A tryptophan is the most distinctive residue in this site on a TFIIS N-terminal domain-containing protein from Oryzeae, the rice tribe. It belongs to a mostly helical surface where alanines, valines and leucines mix with charged side chains.

Target sequence: MVFQVPHQHWKRFLRAFTSVNEAIEAANPAISRAEFRNTSLKILEMLINENDAARAQELCVVLDDIMIQSLRTLEMVTVKPEMLASTDLVQDVGDLGKHESERVRGLATGIVRGWKASVKAELVKAAAAMEKLS

Starting minibinder, 70 residues: SRERREVLRRLENMTDSELYALYLRFKRNAPFASPEGRAILELFEIYFSDFPDPGDEFSDFFRRFFRRRR

A model of the two together, with the target as the first chain:
């Protein structure tokens, strides 16, 4: 496995992290993402300015841990089909399926598959309620 | 009734290919007159259009055909 250059790592983090935070807040406005945003910005600034490869790797691990927590929170909220259709959330989380960390890949892949199953469940319920298949 | 419960069970066990065949039949028969029919068509389109699956050529075909931007 070949590790990415730290700057490419943080760009992938930032795009997905933005989508995940917005989805969490839209699904449950009582959940604040402000502290995670602030912490992530500090770490990203440190990473961008870091010249030592070992320290840059440590910072990437911290960003991965933040992403893992964020994905677990995303698993806990209800994301409606309308949000999936009207945003880039599915694409941005789905792109984490190519992430360097297997823990991030596994969570992201599972979340996308769970959303697909949830949409199927809503479809089945709606179709059965209307009895259009009988 | 028992027939409704059996329909639910069949729908839950359908593969993506079976669901797509159902979608085409549903779309062709033009249930567009009712809000419920339009909502079901929208759920079908979400199911087939918005979920990336890198190893699934069936899904790739639908993403190209049902590309959605909101």
């Amino acid at each position: 496995m070949v590790f990415q250059v730290p700057h490419q790592h943080w760009k992938r983090f930032l795009r997905a992290f933005t989508s995940v935070n917005e989805a969490i807040e839209a699904a449950n406005p009582a959940i604040s993402r402000a502290e995670f945003r602030n912490t992530s910005l500090k770490i990203l600034e440190m990473l961008i300015n870091e010249n030592d490869a070992a320290r840059a790797q440590e910072l990437c691990v911290v960003l991965d841990d933040i992403m893992i927590q964020s994905l677990r929170t995303l698993e806990m909220v209800t994301v409606k089909p309308e949000m999936l259709a009207s945003t880039d959330l599915v694409q941005d989380v789905g792109d984490l399926g190519k992430h360097e960390s297997e823990r991030v890949r596994g969570l992201a892949t599972g979340i996308v598959r769970g959303w697909k199953a949830s949409v199927k469940a809503e479809l089945v319920k709606a179709a059965a309620a209307m009895e259009k298949l009988s | 009734s028992r027939e409704r419960r059996e329909v639910l069970r069949r729908l839950e066990n359908m593969t993506d290919s079976e669901l797509y065949a159902l979608y085409l039949r549903f779309k062709r028969n033009a249930p567009f007159a009712s809000p419920e029919g339009r909502a079901i068509l929208e759920l079908f389109e979400i199911y087939f259009s918005d979920f990336p699956d890198p190893g699934d050529e069936f899904s790739d075909f639908f993403r190209r055909f049902f590309r959605r931007r909101r």

All the structures and outcomes here are computed predictions, and none has been checked at the bench. Each variant is compared with the baseline, meaning the best design so far.

## Variant 1: Phe44Met

So here's the deal with Phe44Met: it is predicted to bind the target about the same. It swaps an aromatic ring in binder helix 3 for a flexible hydrophobic chain. Neither version can be placed reliably on the target, so there are no contacts to compare, and Phe44 stays.

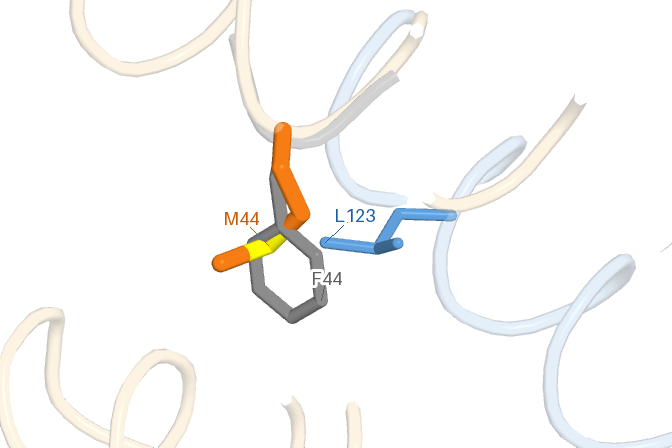
Phe44Met near target Leu123, with the old side chain gray, the new one orange and target residues blue. Here and below, any dashes link polar atoms that lie close in one sampled model; the text follows the consensus of the predictions, so the two can differ.

## Variant 2: Glu12Ala and Phe66Arg

With Glu12Ala and Phe66Arg applied, predicted binding is enhanced. The binder now has a credible docked position, in which Ala12 in helix 1 hydrogen-bonds through its backbone to target Lys120. Arg66 in helix 4 makes no consistent contact. A small, helix-friendly alanine may help the backbone approach, but neither mutation is tested alone. Both carry forward.

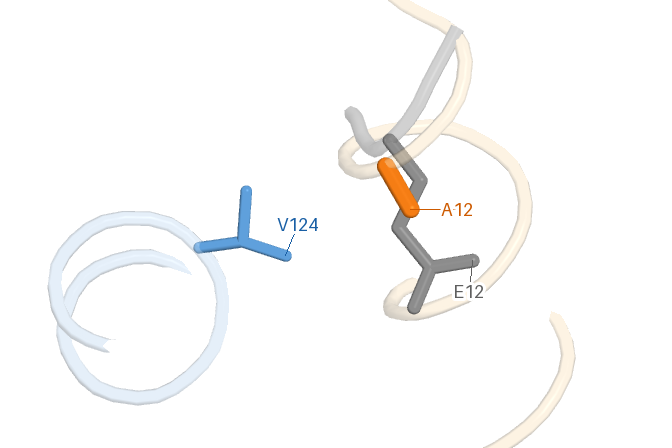
Glu12Ala with target Val124.

## Variant 3: Ile46Glu

Following Ile46Glu, the binder is expected to bind far more weakly. Ile46 in helix 3 rests against target Pro81, Ala85 and Val119, and with glutamate there the binder no longer docks convincingly. The likely problem is the cost of burying a charge in a nonpolar patch. Ile46 stays.

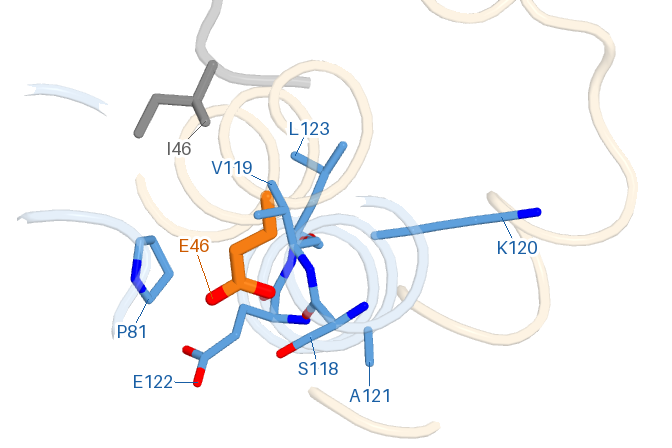
Ile46Glu overlaid on the earlier design's pose, with target Pro81 and Ser118 through Leu123.

## Variant 4: Arg4Glu

It would seem that Arg4Glu leaves predicted affinity about where it was. Arg4 in helix 1 only grazes target Ala129 and Lys132, whereas Glu4 forms a salt bridge with Lys132. The charges now match, but that brings no clear gain in this background, perhaps because water competes for both partners. The baseline is unchanged.

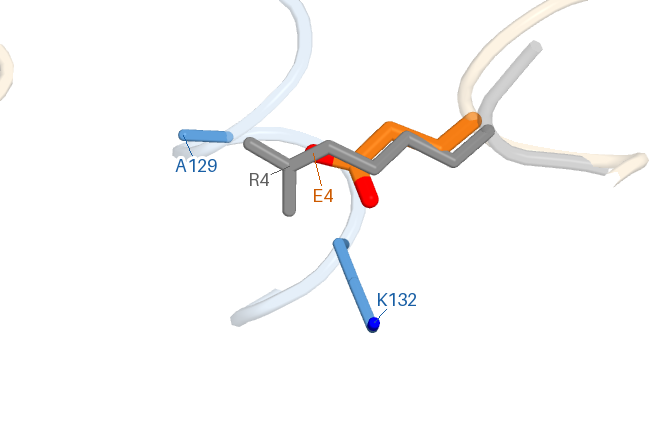
Arg4Glu with target Ala129 and Lys132.

## Variant 5: Phe26Tyr

Relative to the baseline, Phe26Tyr makes a better predicted binder. In helix 2, Phe26 lies against target Met130, while Tyr26 just brushes target Ala127. Binder Leu8 also loses its contact with target Lys125. These contacts don't explain why the added hydroxyl helps, but Tyr26 is kept.

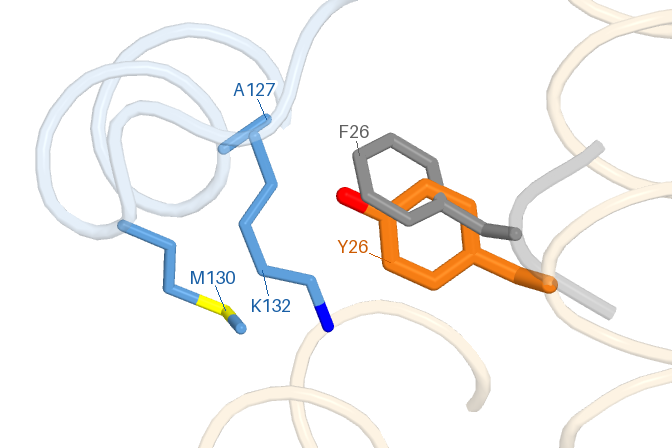
Phe26Tyr with target Ala127, Met130 and Lys132.

## Variant 6: Ser49Trp and Asp50Leu

Here's the deal with Ser49Trp plus Asp50Leu: the modelled binding is better. Both sit in helix 3, where position 49 has no lasting target contact before or after. Asp50 only skims target Val90, but Leu50 nestles against target Leu84, Ala85 and Val90. Replacing a charge beside that greasy patch is the plausible source of the gain, though the pair is never separated.

Elsewhere, binder Tyr26 settles onto target Ala127 and hydrogen-bonds to Glu131, while binder Ile46 lets go of target Pro81 and Val119. Both mutations join the baseline.

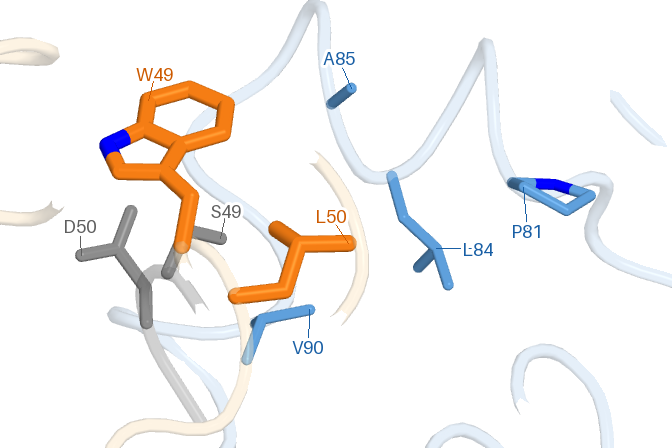
Asp50Leu and Ser49Trp with target Pro81, Leu84, Ala85 and Val90.

## Variant 7: Ile40Val

With Ile40Val applied, binding is predicted to improve. This helix 3 residue keeps its contact with target Ala126 and trades Met130 for Ala127. Valine is one carbon smaller and may sit more comfortably against the flat surface that two alanines present. Val40 carries forward.

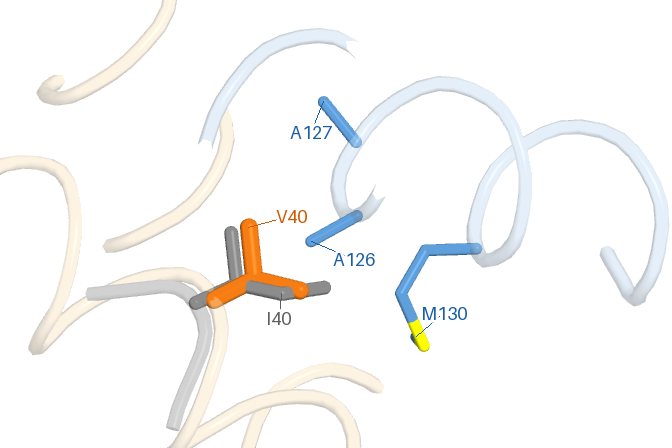
Ile40Val with target Ala126, Ala127 and Met130.

## Variant 8: Tyr26Phe and Glu36Gln

Following Tyr26Phe and Glu36Gln, computed binding is much weaker. Phe26 touches target Ala127 and Met130 but gives up the tyrosine's packing and hydrogen bond with target Glu131. Position 36 in helix 3 grazes Met130 either way. Binder Arg10 also loses its salt bridge to Glu131, and binder Phe32 comes off Met130.

The missing hydroxyl is the natural suspect, consistent with variant 5, although Gln36 may contribute. Neither mutation is kept.

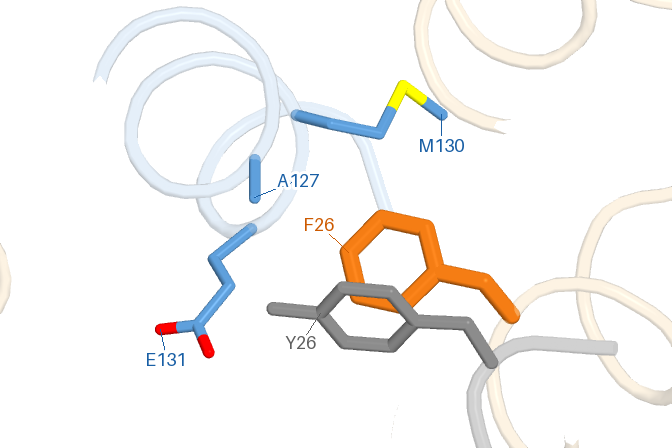
Tyr26Phe with target Ala127, Met130 and Glu131.

## Variant 9: Glu42Met

It would seem that Glu42Met leaves predicted affinity lower. Neither side chain at this helix 3 position holds a contact with the target, and binder Ile46 actually regains target Pro81. The contacts therefore offer no explanation for the drop. Glu42 stays.

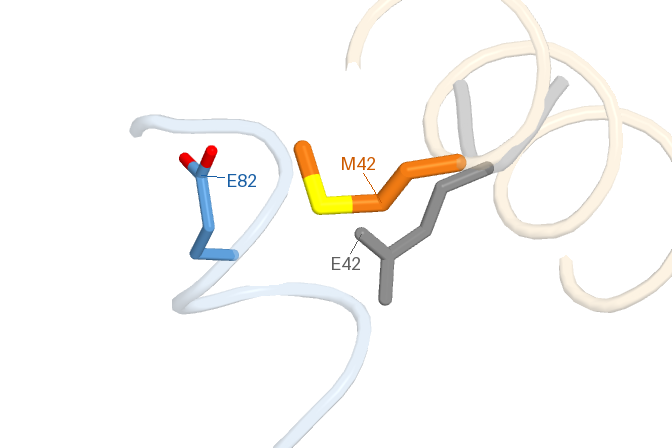
Glu42Met with target Glu82.

## Variant 10: Leu11Ile

Compared with the baseline, Leu11Ile gives a poorer binder in the model. Both isomers contact target Val124, Ala127 and Ala128 from helix 1, but the surroundings shift. Binder Val7 picks up target Glu131, binder Ala12 picks up target Val124, and binder Tyr26 hydrogen-bonds to the target's Ala127 backbone. Meanwhile the binder's Arg10 salt bridge and Phe32 packing are lost. Isoleucine branches closer to the backbone, which may seat the helix less well. Leu11 stays.

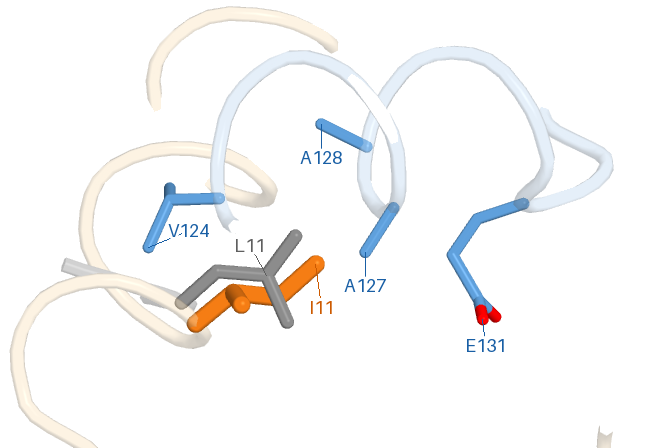
Leu11Ile with target Val124, Ala127, Ala128 and Glu131.

## Variant 11: Ala39Arg

The deal with Ala39Arg is that it is predicted to bind worse. Ala39 in helix 3 has no regular partner, while Arg39 forms a salt bridge with target Glu82, and binder Glu36 gains contact with target Met130 and Leu133. However, binder Val7, Arg10 and Leu11 lose their respective contacts with target Ala128, Glu131 and Ala127. Those helix 1 losses may outweigh the new ion pair. The mutation is dropped.

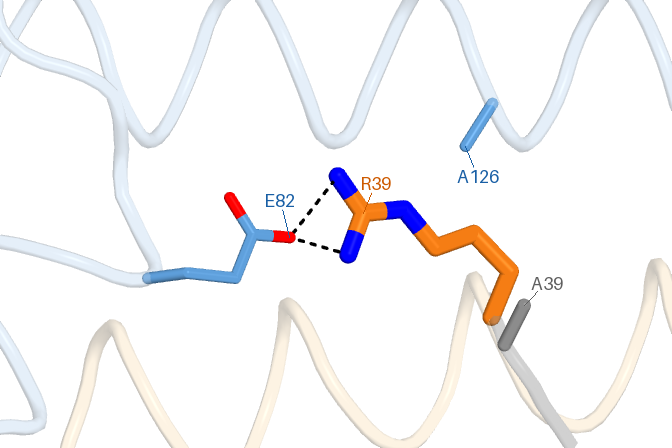
Ala39Arg with target Glu82 and Ala126.

## Variant 12: Val7Lys and Ile46Leu

With Val7Lys and Ile46Leu applied, predicted binding is roughly maintained. Lys7 in helix 1 preserves valine's contact with target Ala128 and adds a salt bridge to target Glu131, but binder Arg10 loses its own, so one bridge may simply replace another. Leu46 touches target Ala85 just as isoleucine does. The baseline stands.

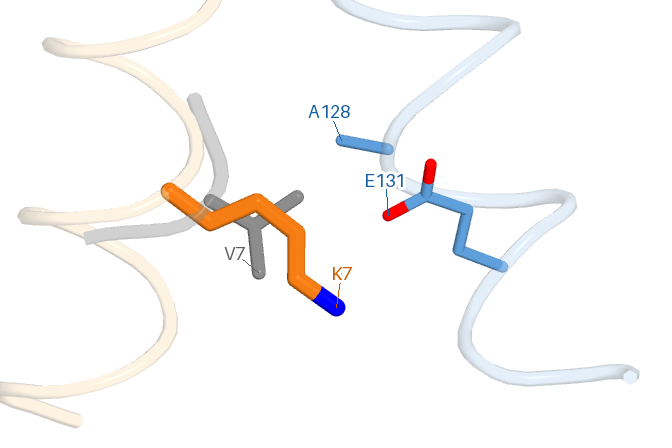
Val7Lys with target Ala128 and Glu131.

## Variant 13: Phe44Leu and Leu50Phe

Following Phe44Leu and Leu50Phe, the binder is predicted to bind far more weakly. Position 44 still meets target Leu123, but Phe50 contacts target Ala85 in place of leucine's partners, Leu84 and Val90. Binder Glu36 gains target Met130, and binder Ile46 regains target Pro81 and Val119. Against that, the binder loses its Arg10 salt bridge, along with Tyr26's hydrogen bond and its contact with target Ala127.

A ring at position 50 may be too bulky, though shrinking position 44 could also matter. Both are discarded.

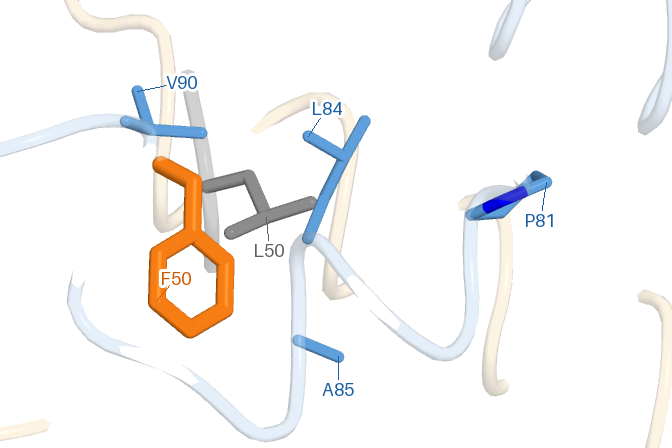
Leu50Phe with target Pro81, Leu84, Ala85 and Val90.

## Variant 14: Arg4Glu and Pro31Lys

It would seem that Arg4Glu with Pro31Lys leaves computed affinity higher. Neither old residue engages the target consistently. Now Glu4 lies against target Lys132 and forms a salt bridge with it. Lys31, in a loop, hydrogen-bonds to the backbone of target Met130 and rests along Met130 and Ser134.

Since Arg4Glu alone makes little difference in variant 4, Lys31 may be the larger contributor, but that comparison uses an older baseline. Both carry forward.

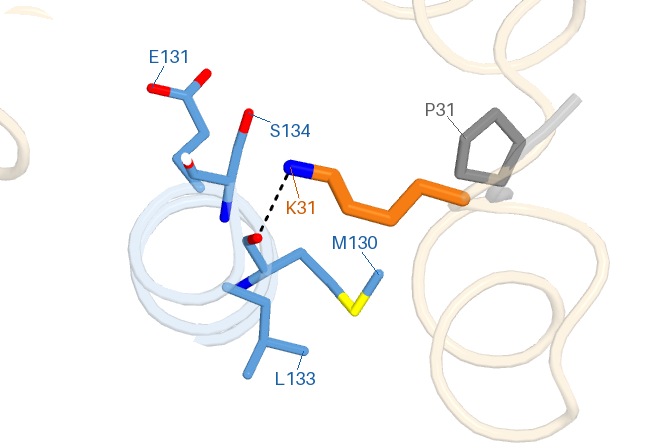
Pro31Lys with target Met130, Glu131, Leu133 and Ser134.

## Variant 15: Ala39Arg

Relative to the new baseline, Ala39Arg gives a roughly equivalent predicted binder. Where alanine has no partner, arginine now bridges to both Glu82 and Glu122 of the target. Binder Leu43 gains target Glu122, while binder Phe44 loses target Ala127. As in variant 11, the added charge pairing seems to come at the expense of packing. Ala39 stays.

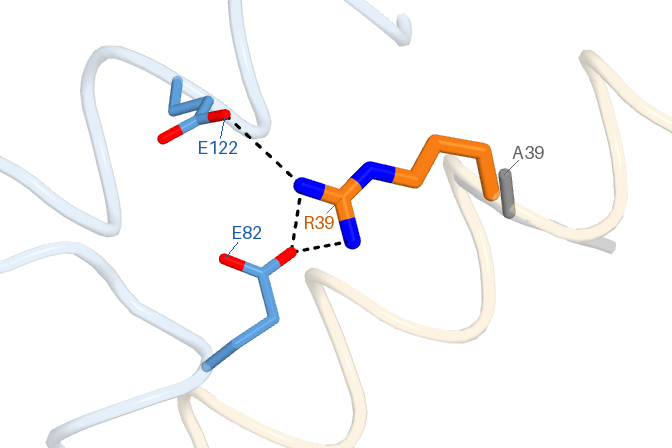
Ala39Arg with target Glu82 and Glu122.

## Variant 16: Glu42Met and Ile46Val

So here's the deal with Glu42Met plus Ile46Val: predicted binding is worse. Position 42 again makes no sustained contact, and Val46 keeps isoleucine's contact with target Ala85, so the contacts reveal no cause. Glu42Met is unfavorable alone in variant 9 and could account for this result without any harm from valine. Neither is kept.

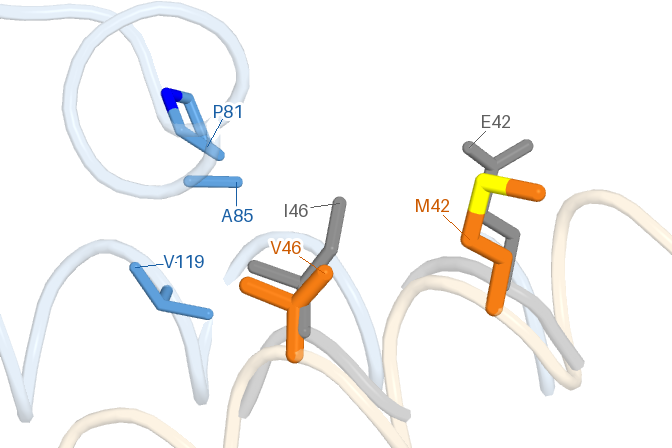
Ile46Val and Glu42Met with target Pro81, Ala85 and Val119.

## What this target wants

The best design overall is variant 14, which carries Arg4Glu, Glu12Ala, Phe26Tyr, Pro31Lys, Ile40Val, Ser49Trp, Asp50Leu and Phe66Arg. It is predicted to bind far better than the start, with a confidently modelled interface.

Final sequence: SREEREVLRRLANMTDSELYALYLRYKRNAKFASPEGRAVLELFEIYFWLFPDPGDEFSDFFRRFRRRRR

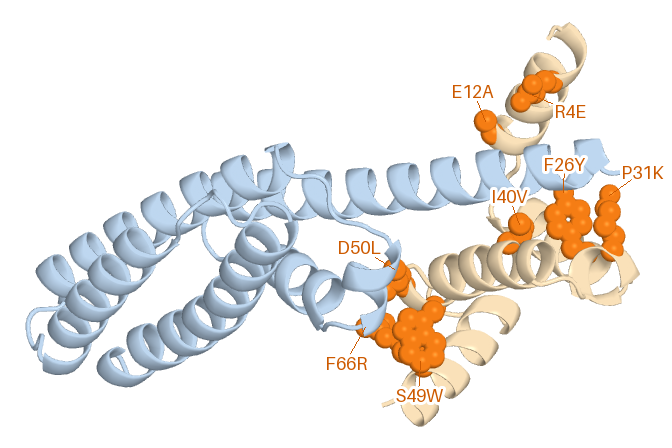
The final complex, with the target pale blue, the binder pale orange and side chains that differ from the start as orange spheres.

The predictions favor a hydrophobic face with closely matched side-chain shapes. On the binder, that means leucine at 11 against target Val124, Ala127 and Ala128, valine at 40 against target Ala126 and Ala127, an aliphatic residue at 46 against target Ala85, and leucine at 50 against target Leu84, Ala85 and Val90. The binder's aromatics extend this face: Phe44 and Tyr47 cover target Leu123, and Phe51 reaches the site's tryptophan, Trp115, although positions 47 and 51 are never varied.

Among polar contacts, the best-supported choice is binder Tyr26, which shares target Glu131 with binder Arg10. The pairing of binder Glu4 and Lys31 is also favored near the target's C-terminus. In the final model, binder Asp16 and Arg70 form salt bridges with target Lys116 and Asp88, respectively.

The predictions argue against glutamate at binder position 46, isoleucine at 11 and methionine at 42, as well as the combinations Tyr26Phe with Glu36Gln and Phe44Leu with Leu50Phe. They also give no reward for extra salt bridges that displace existing contacts, as those from Arg39 do.